# Redesigning an antibody against a Microviridae nonstructural protein

The target is a nonstructural protein from Microviridae sp.

Target sequence: MVLNAYSIYDVKAANYRTPFFCSTNGMATRMFSDLAADQQSIVFKHPDDFKLYFIGTFDDYSGELDRVNVPEFLATASDFMAKA

Starting antibody Fv: VH: EVQLVESGGGLVQPGGSLRLSCATSGFTLSKNAMSWVRQPPGKALEWLGFIQSEAQSDTTEYSASVKGRFSISRDNSQSILYLQMNTLRAEDSATYYCARLSKNSEEALYWGQGTSVTVSS VL: DIVMTQSPSSLAVSAGEKVTMSCKSSQSLSGSGYRLNFLAWYQQKPGQSPKLLIYWNSKRHSGVPDRFTGSGSGTDFTLTINGVQAEDLAVYYCKQSYDGHTFGGGTKLELK

This is the structural model for those sequences.
């Protein structure tokens, strides 16, 4: 099965966090929105600083990991926040 | 200008097969997720499934109602999306739309005009 | 599967009136905290293909007039048209994208 690989970019740290895997962009967006809703997460605390990217694929049968040439932006965590 | 044009609909007997085409223009088909949605006459819309971008290995997902009978594919060089429909049933009679999906919300941003499929003996 | 139930099945209003229509899901369409709801609204005018109005419950798609507003959370959602115009005659469908993709049965809007 081929899984999509995603990472959360931290604008202030200027780095990508440890990648995670989902079957679709919709599932990755759901997981990222749940993280943005977790009051104890750094993403909740600084939602303008965290951005979700698609970065490649992983085939769980062969073990092959393939990157995209340029990470594809999907969302900023603040896109999921209701304004107070 | 983004355009999606479905074709290949028609009358088919139960148990038969049909392949629908969706000609695309105004965007790069290989870089976009695409979906098929159907609507029986006078009834609600039904999402059938989608195909992910080439960078996402053209991975597909299907609704339970069509999984194992329908398959989505595309020819990126010709900019054509396909829906292969096998083992057709009377309840598959509908107008079939192709759609281009948003990268993050996966909502259908652009729709074709639809092509009609009638499954009848 | 998440079942989407729309009500009423049809309604008739006069131009300029405020219209609300309901969409209910069999399961919550949000994660914890109700920050994002995976609910969309589509409009289908007679003889036309559907078009997206609202995504993530409250975000208007590009070009959608301000009179269209999505609200609600969890399992209960509302589309509001504030000042209905003649071109708003259509069937309106909600759709969940929390787990798979499921449309509601539609609400037909007519003018008196």
């Amino acid at each position: 099965m081929v899984l999509n690989a995603y990472s959360i970019y931290d604008v202030k740290a200027a780095n990508y966090r440890t990648p995670f895997f989902c079957s679709t962009n919709g599932m990755a967006t759901r997981m990222f929105s749940d993280l943005a809703a977790d009051q104890q997460s750094i993403v909740f605390k600084h939602p303008d600083d965290f951005k979700l990217y698609f970065i490649g694929t992983f085939d769980d049968y062969s073990g092959e990991l393939d990157r995209v040439n340029v990470p594809e932006f999907l969302a900023t965590a603040s896109d999921f926040m209701a304004k107070a | 200008e983004v355009q999606l044009v479905e074709s290949g609909g028609g009358l088919v007997q139960p148990g038969g097969s049909l392949r629908l085409s969706c000609a695309t223009s105004g965007f790069t088909l290989s870089k976009n997720a695409m979906s098929w949605v159907r609507q029986p006459p006078g009834k609600a819309l039904e999402w059938l499934g989608f195909i992910q971008s080439e960078a996402q290995s053209d991975t597909t997902e299907y609704s339970a109602s069509v999984k194992g009978r329908f398959s989505i594919s595309r020819d990126n060089s010709q900019s054509i999306l396909y829906l292969q429909m096998n083992t057709l049933r009377a309840e598959d009679s509908a107008t079939y739309y192709c759609a281009r999906l948003s990268k993050n919300s996966e909502e259908a941003l652009y729709w074709g005009q639809g092509t009609s499929v009638t499954v009848s003996s | 599967d998440i079942v989407m139930t729309q009500s009423p099945s049809s309604l008739a209003v006069s131009a300029g009136e405020k219209v609300t229509m309901s969409c209910k899901s069999s399961q919550s369409l949000s994660g914890s905290g109700y920050r994002l709801n995976f609910l969309a609204w589509y409009q289908q005018k007679p003889g036309q293909s559907p078009k997206l109005l609202i995504y993530w419950n409250s975000k208007r798609h590009s070009g959608v007039p301000d009179r269209f507003t999505g609200s609600g959370s969890g399992t209960d959602f509302t589309l509001t048209i504030n000042g209905v115009q003649a071109e708003d005659l259509a069937v309106y469908y909600c759709k969940q994208s929390y787990d798979g993709h499921t449309f509601g049965g539609g609400t037909k809007l007519e003018l008196k």

All structures and binding effects here are computed predictions, not measurements. Numbering is sequential along each chain; H: and L: mark the antibody's heavy and light chains, and target residues have no prefix.

## H:serine 57 to isoleucine, L:phenylalanine 38 to tyrosine

What do extra bulk and a new hydroxyl achieve? Predicted affinity is about the same, so the starting design remains the current lead. H:Ile57 rests against Val2 and Thr57, L:Tyr38 trades Thr29 packing for a hydrogen bond to Arg30's backbone, and H:Lys103 gains a salt bridge with Glu72. New contacts need not add up to a benefit.

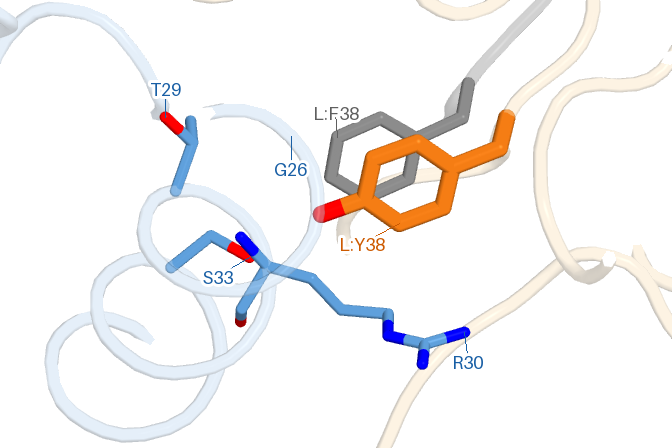
L:phenylalanine 38 (gray) to tyrosine (orange), with target residues including Thr29 and Arg30 in blue. Throughout, dashed lines are the polar contacts of just the one model drawn; the discussion ignores those that don't recur across predictions.

## L:serine 32 to proline, L:arginine 35 to leucine

Does a stiffer, less polar loop help? The modelled interface holds level, and neither replacement is kept. L:Leu35 retains arginine's contacts with Ala37 and Met81 but loses Phe44, while L:Pro32 only grazes Asp34.

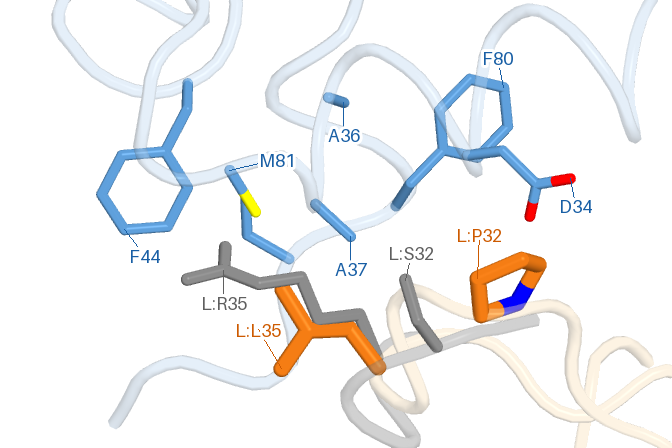
L:serine 32 to proline and L:arginine 35 to leucine, near Asp34, Ala37 and Met81.

## L:phenylalanine 38 to tryptophan, L:tyrosine 98 to phenylalanine

What if one aromatic grows and another sheds its hydroxyl? The modelled interface improves, and both replacements enter the current lead. L:Trp38 still lies against Thr29 and Arg30, perhaps covering this helix more fully. L:Phe98 loses tyrosine's side-chain hydrogen bond to Arg30 but keeps the backbone bond and packing. Nearby, L:Arg35 leaves Ala37.

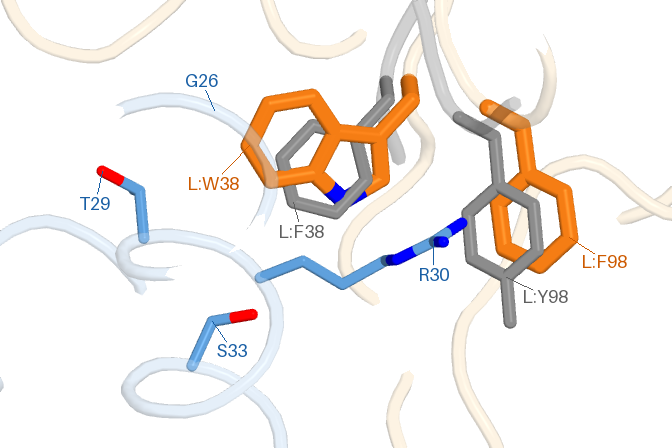
L:phenylalanine 38 to tryptophan and L:tyrosine 98 to phenylalanine, beside Thr29 and Arg30.

## H:lysine 103 to glycine, L:glycine 33 to leucine, L:phenylalanine 98 to isoleucine

How does redistributing bulk across three loops fare? Predicted affinity is far lower, and the set is dropped. L:Leu33 settles against Ala37, but L:Ile98 loses its backbone hydrogen bond to Arg30. H:Gly103 preserves the bond to Asn25, though glycine may loosen the loop. No single replacement can be blamed.

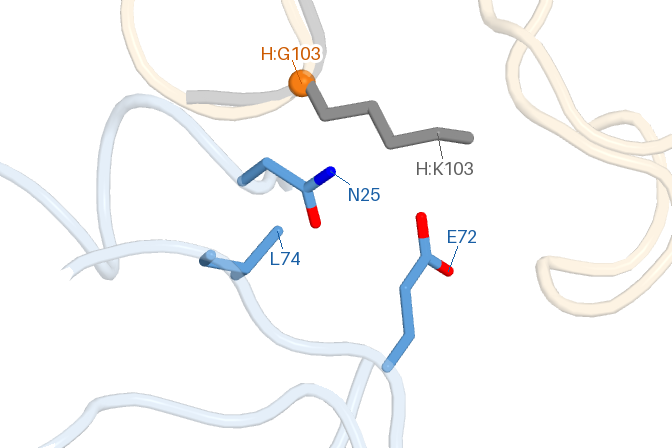
H:lysine 103 to glycine, with Asn25, Glu72 and Leu74.

## L:arginine 35 to leucine

What does this leucine do alone? It is expected to enhance affinity and is carried forward. Arginine has no steady contact in the current lead, whereas leucine nestles among Ala36, Ala37, Phe80 and Met81, a nonpolar patch suited to it. The earlier neutral result may reflect the accompanying proline or the different aromatic neighbors.

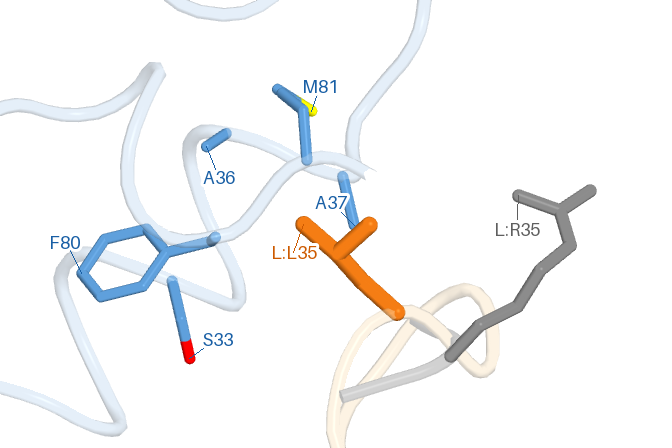
L:arginine 35 to leucine, among Ala36, Ala37, Phe80 and Met81.

## H:serine 57 to arginine, H:glutamate 106 to phenylalanine, L:glycine 33 to leucine

Are three larger side chains welcome? They bring a large predicted loss and are discarded. H:Arg57 gains a hydrogen bond to Thr57 and a salt bridge with Asp66, and L:Leu33 meets Ala37 and Asp38. However, H:Phe106 exchanges glutamate's hydrogen bonds to the Asn25 and Gly26 backbone for contact with Thr24. A rigid ring may fit poorly at this helix tip.

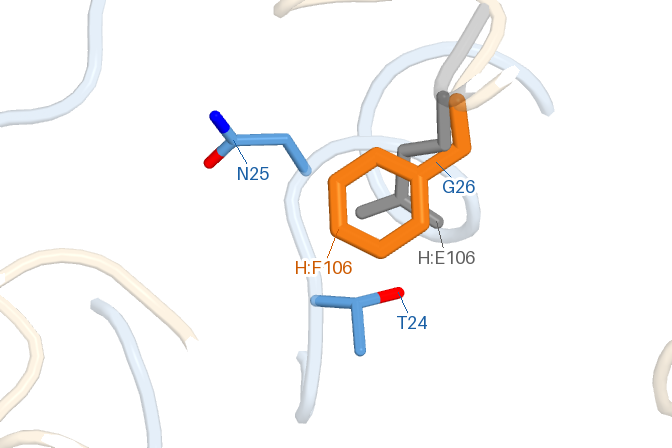
H:glutamate 106 to phenylalanine, near Thr24, Asn25 and Gly26.

## H:alanine 55 to aspartate, H:threonine 59 to isoleucine, L:glycine 33 to tyrosine

What follows from adding an acid and two hydrophobic groups? The design is far less likely to bind, by the model, and is set aside. No reliable arrangement of the complex emerges. H:Ala55 ordinarily lies against Phe54, where a charge could be costly, but the other replacements may also contribute.

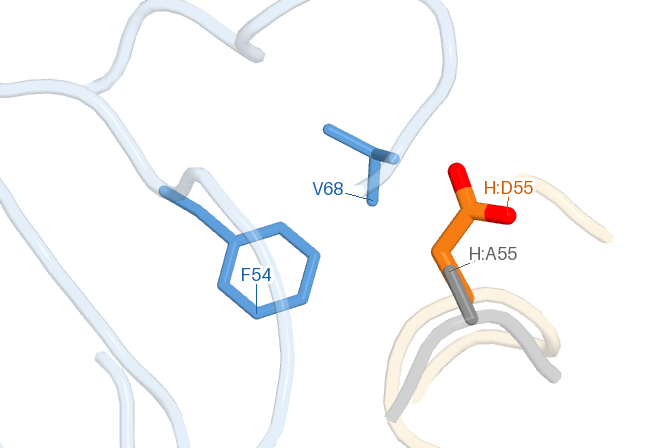
H:alanine 55 to aspartate, with Phe54 and Val68.

## H:glutamine 52 to histidine, H:glutamate 106 to asparagine, L:tryptophan 56 to leucine

Can three contacting residues change together? This set is expected to reduce affinity sharply, so the current lead stands. The model cannot place the variant with confidence. At stake are H:Gln52's hydrogen bonds to Asn4 and Ser23, H:Glu106's to Asn25 and Gly26, and L:Trp56's packing against Thr29 and Phe80.

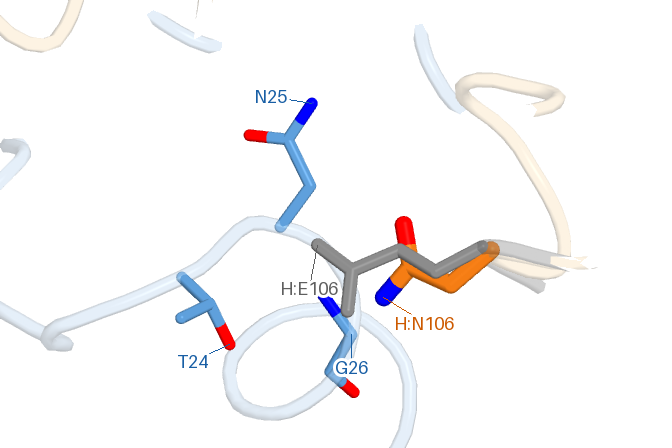
H:glutamate 106 to asparagine, laid onto the earlier design's pose near Asn25 and Gly26.

## L:glycine 31 to serine

Is a small polar side chain useful here? The modelled interface deteriorates, and glycine stays. Serine gains a hydrogen bond to Asp34, but L:Ser32 loses its backbone bond to that residue, and L:Leu35 leaves Ala36 and Phe80. Glycine probably permits a loop shape that serves its neighbors.

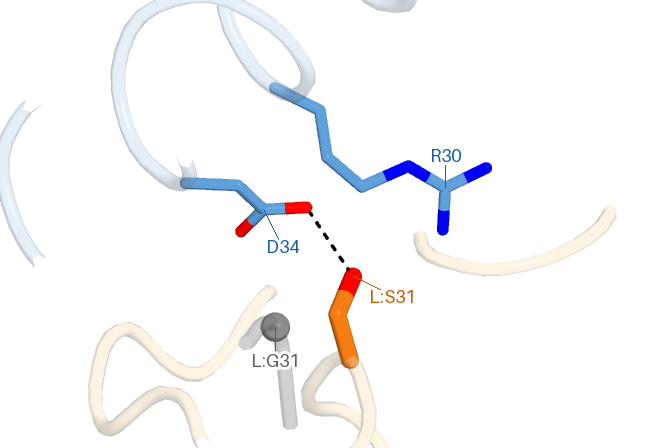
L:glycine 31 to serine, beside Arg30 and Asp34.

## H:glutamate 54 to lysine

Does reversing this charge matter? Predicted affinity is essentially unchanged, and glutamate is retained. Neither side chain touches the target steadily, which plausibly explains the indifference.

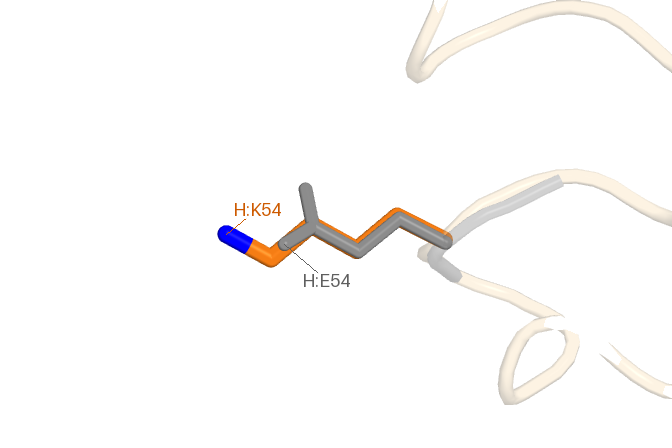
H:glutamate 54 to lysine, with no target residue close enough to draw.

## H:lysine 103 to tyrosine

How does a ring compare with a positive charge? Predicted affinity is lower, so lysine remains. Tyrosine keeps the backbone bond to Asn25 and reaches Leu74, but gives up a salt bridge with Glu72. H:Asn104 also loses its backbone bond to Thr29, and H:Glu106 its Asn25 packing, suggesting a wider disturbance of the loop.

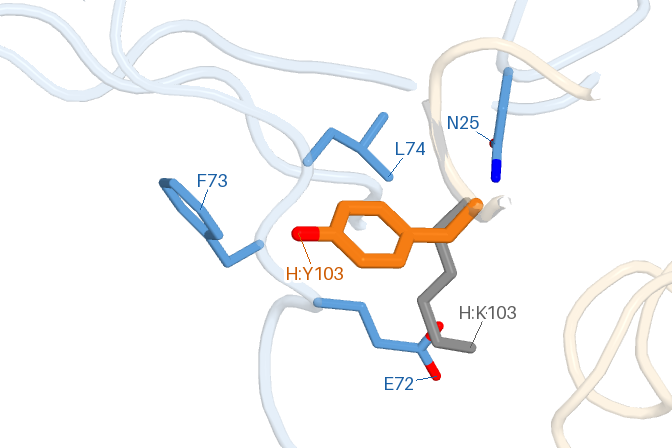
H:lysine 103 to tyrosine, near Asn25, Glu72 and Leu74.

## H:alanine 33 to serine, H:serine 57 to lysine, H:glutamate 106 to leucine

What happens as the heavy chain becomes more positive? The result is a predicted gain, and all three join the current lead. H:Lys57 extends from Val2 to Thr57 and forms a salt bridge with Asp66. That may outweigh the hydrogen bonds surrendered by H:Leu106, which simply rests on Gly26. H:Ser33 makes no steady contact, and individual contributions remain unresolved.

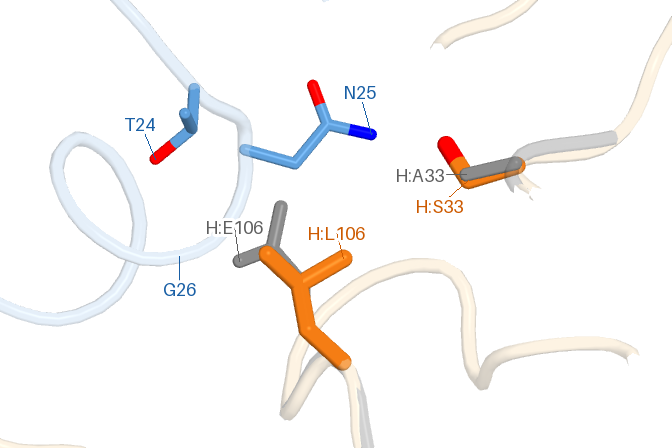
H:glutamate 106 to leucine and H:alanine 33 to serine, with Thr24, Asn25 and Gly26.

## L:leucine 35 to isoleucine, L:lysine 59 to arginine

Do close chemical relatives shift the balance? The design is about as likely to bind, by the model, and neither is adopted. L:Ile35 loses Ala36, while L:Arg59 adds Phe80 to lysine's backbone partners, Asp79 and Met81. The effects may cancel, or both be small.

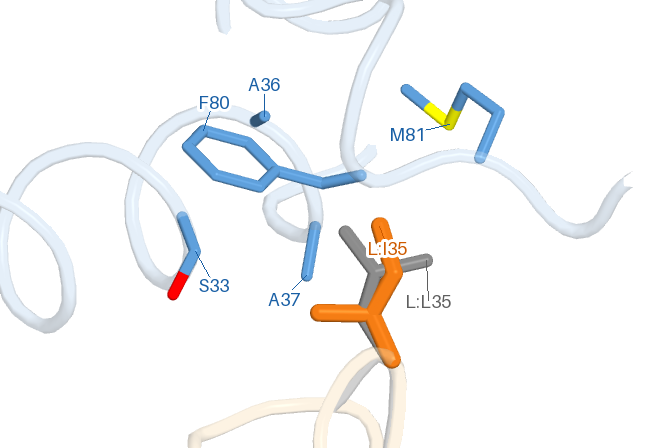
L:leucine 35 to isoleucine, among Ala36, Ala37, Phe80 and Met81.

## L:phenylalanine 98 to tyrosine

What does restoring the hydroxyl do? Predicted affinity holds steady, and phenylalanine stays. Both residues lie against Arg30 and bond to it through their backbone. This suggests that L:Trp38 drove the earlier paired gain, although the surrounding design has since changed.

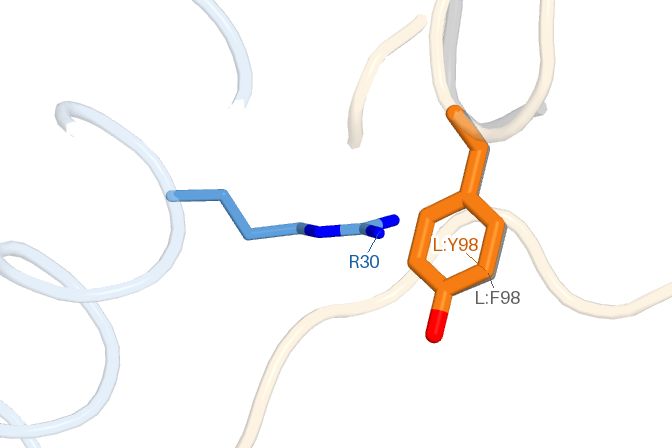
L:phenylalanine 98 to tyrosine, beside Arg30.

## H:glutamine 52 to lysine, L:phenylalanine 98 to glutamine

Would greater polarity suit these positions? The pair produces a predicted loss and is not kept. H:Lys52 holds Ser23's backbone but loses Asn4, which bonds to H:Gln56 instead. L:Gln98 swaps packing against Arg30 for another hydrogen bond. The new contacts apparently fail to replace what the amide and ring provide.

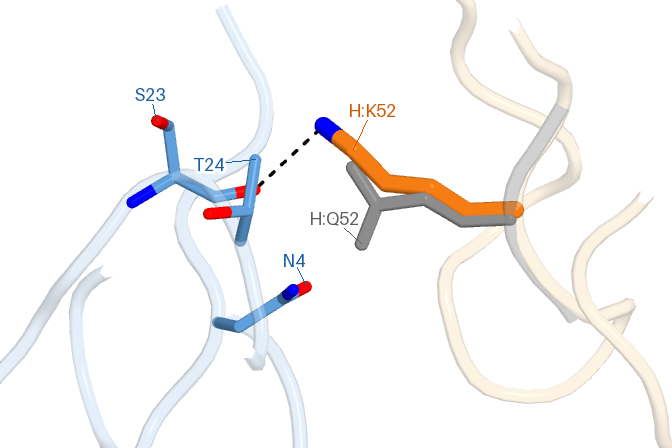
H:glutamine 52 to lysine, near Asn4, Ser23 and Thr24.

## What this target wants from a binder

The best design overall carries H:Ser33, H:Lys57, H:Leu106, L:Leu35, L:Trp38 and L:Phe98. Its predicted affinity is far higher than the starting antibody's, and its interface is confidently modelled.

Final sequence: VH: EVQLVESGGGLVQPGGSLRLSCATSGFTLSKNSMSWVRQPPGKALEWLGFIQSEAQKDTTEYSASVKGRFSISRDNSQSILYLQMNTLRAEDSATYYCARLSKNSLEALYWGQGTSVTVSS VL: DIVMTQSPSSLAVSAGEKVTMSCKSSQSLSGSGYLLNWLAWYQQKPGQSPKLLIYWNSKRHSGVPDRFTGSGSGTDFTLTINGVQAEDLAVYYCKQSFDGHTFGGGTKLELK

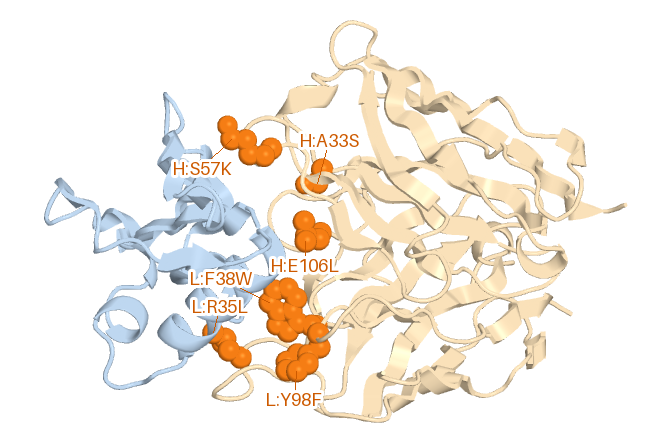
The final complex, with the target pale blue, the antibody pale orange and replaced side chains as orange spheres.

On the light chain, the predictions favor nonpolar coverage: leucine or isoleucine at L:35 against Ala37, Phe80 and Met81, and aromatics around Thr29 and Arg30, with tryptophan at L:38 and phenylalanine or tyrosine at L:98. L:Leu36 and L:Trp56 flank Phe80, while lysine or arginine at L:59 bonds to the nearby backbone.

On the heavy chain, they favor keeping the hydrogen bonds from H:Gln52, H:Gln56 and H:Lys103 to Asn4, Ser23 and Asn25. They also favor H:Lys57 facing Asp66, tested only alongside H:Leu106 and H:Ser33.

The clearest replacements to avoid are serine at L:31 and tyrosine at H:103, each of which gains one modelled contact while disrupting several. Bulk at L:33 and an acid at H:55 are also suspect, though they appear only in combinations.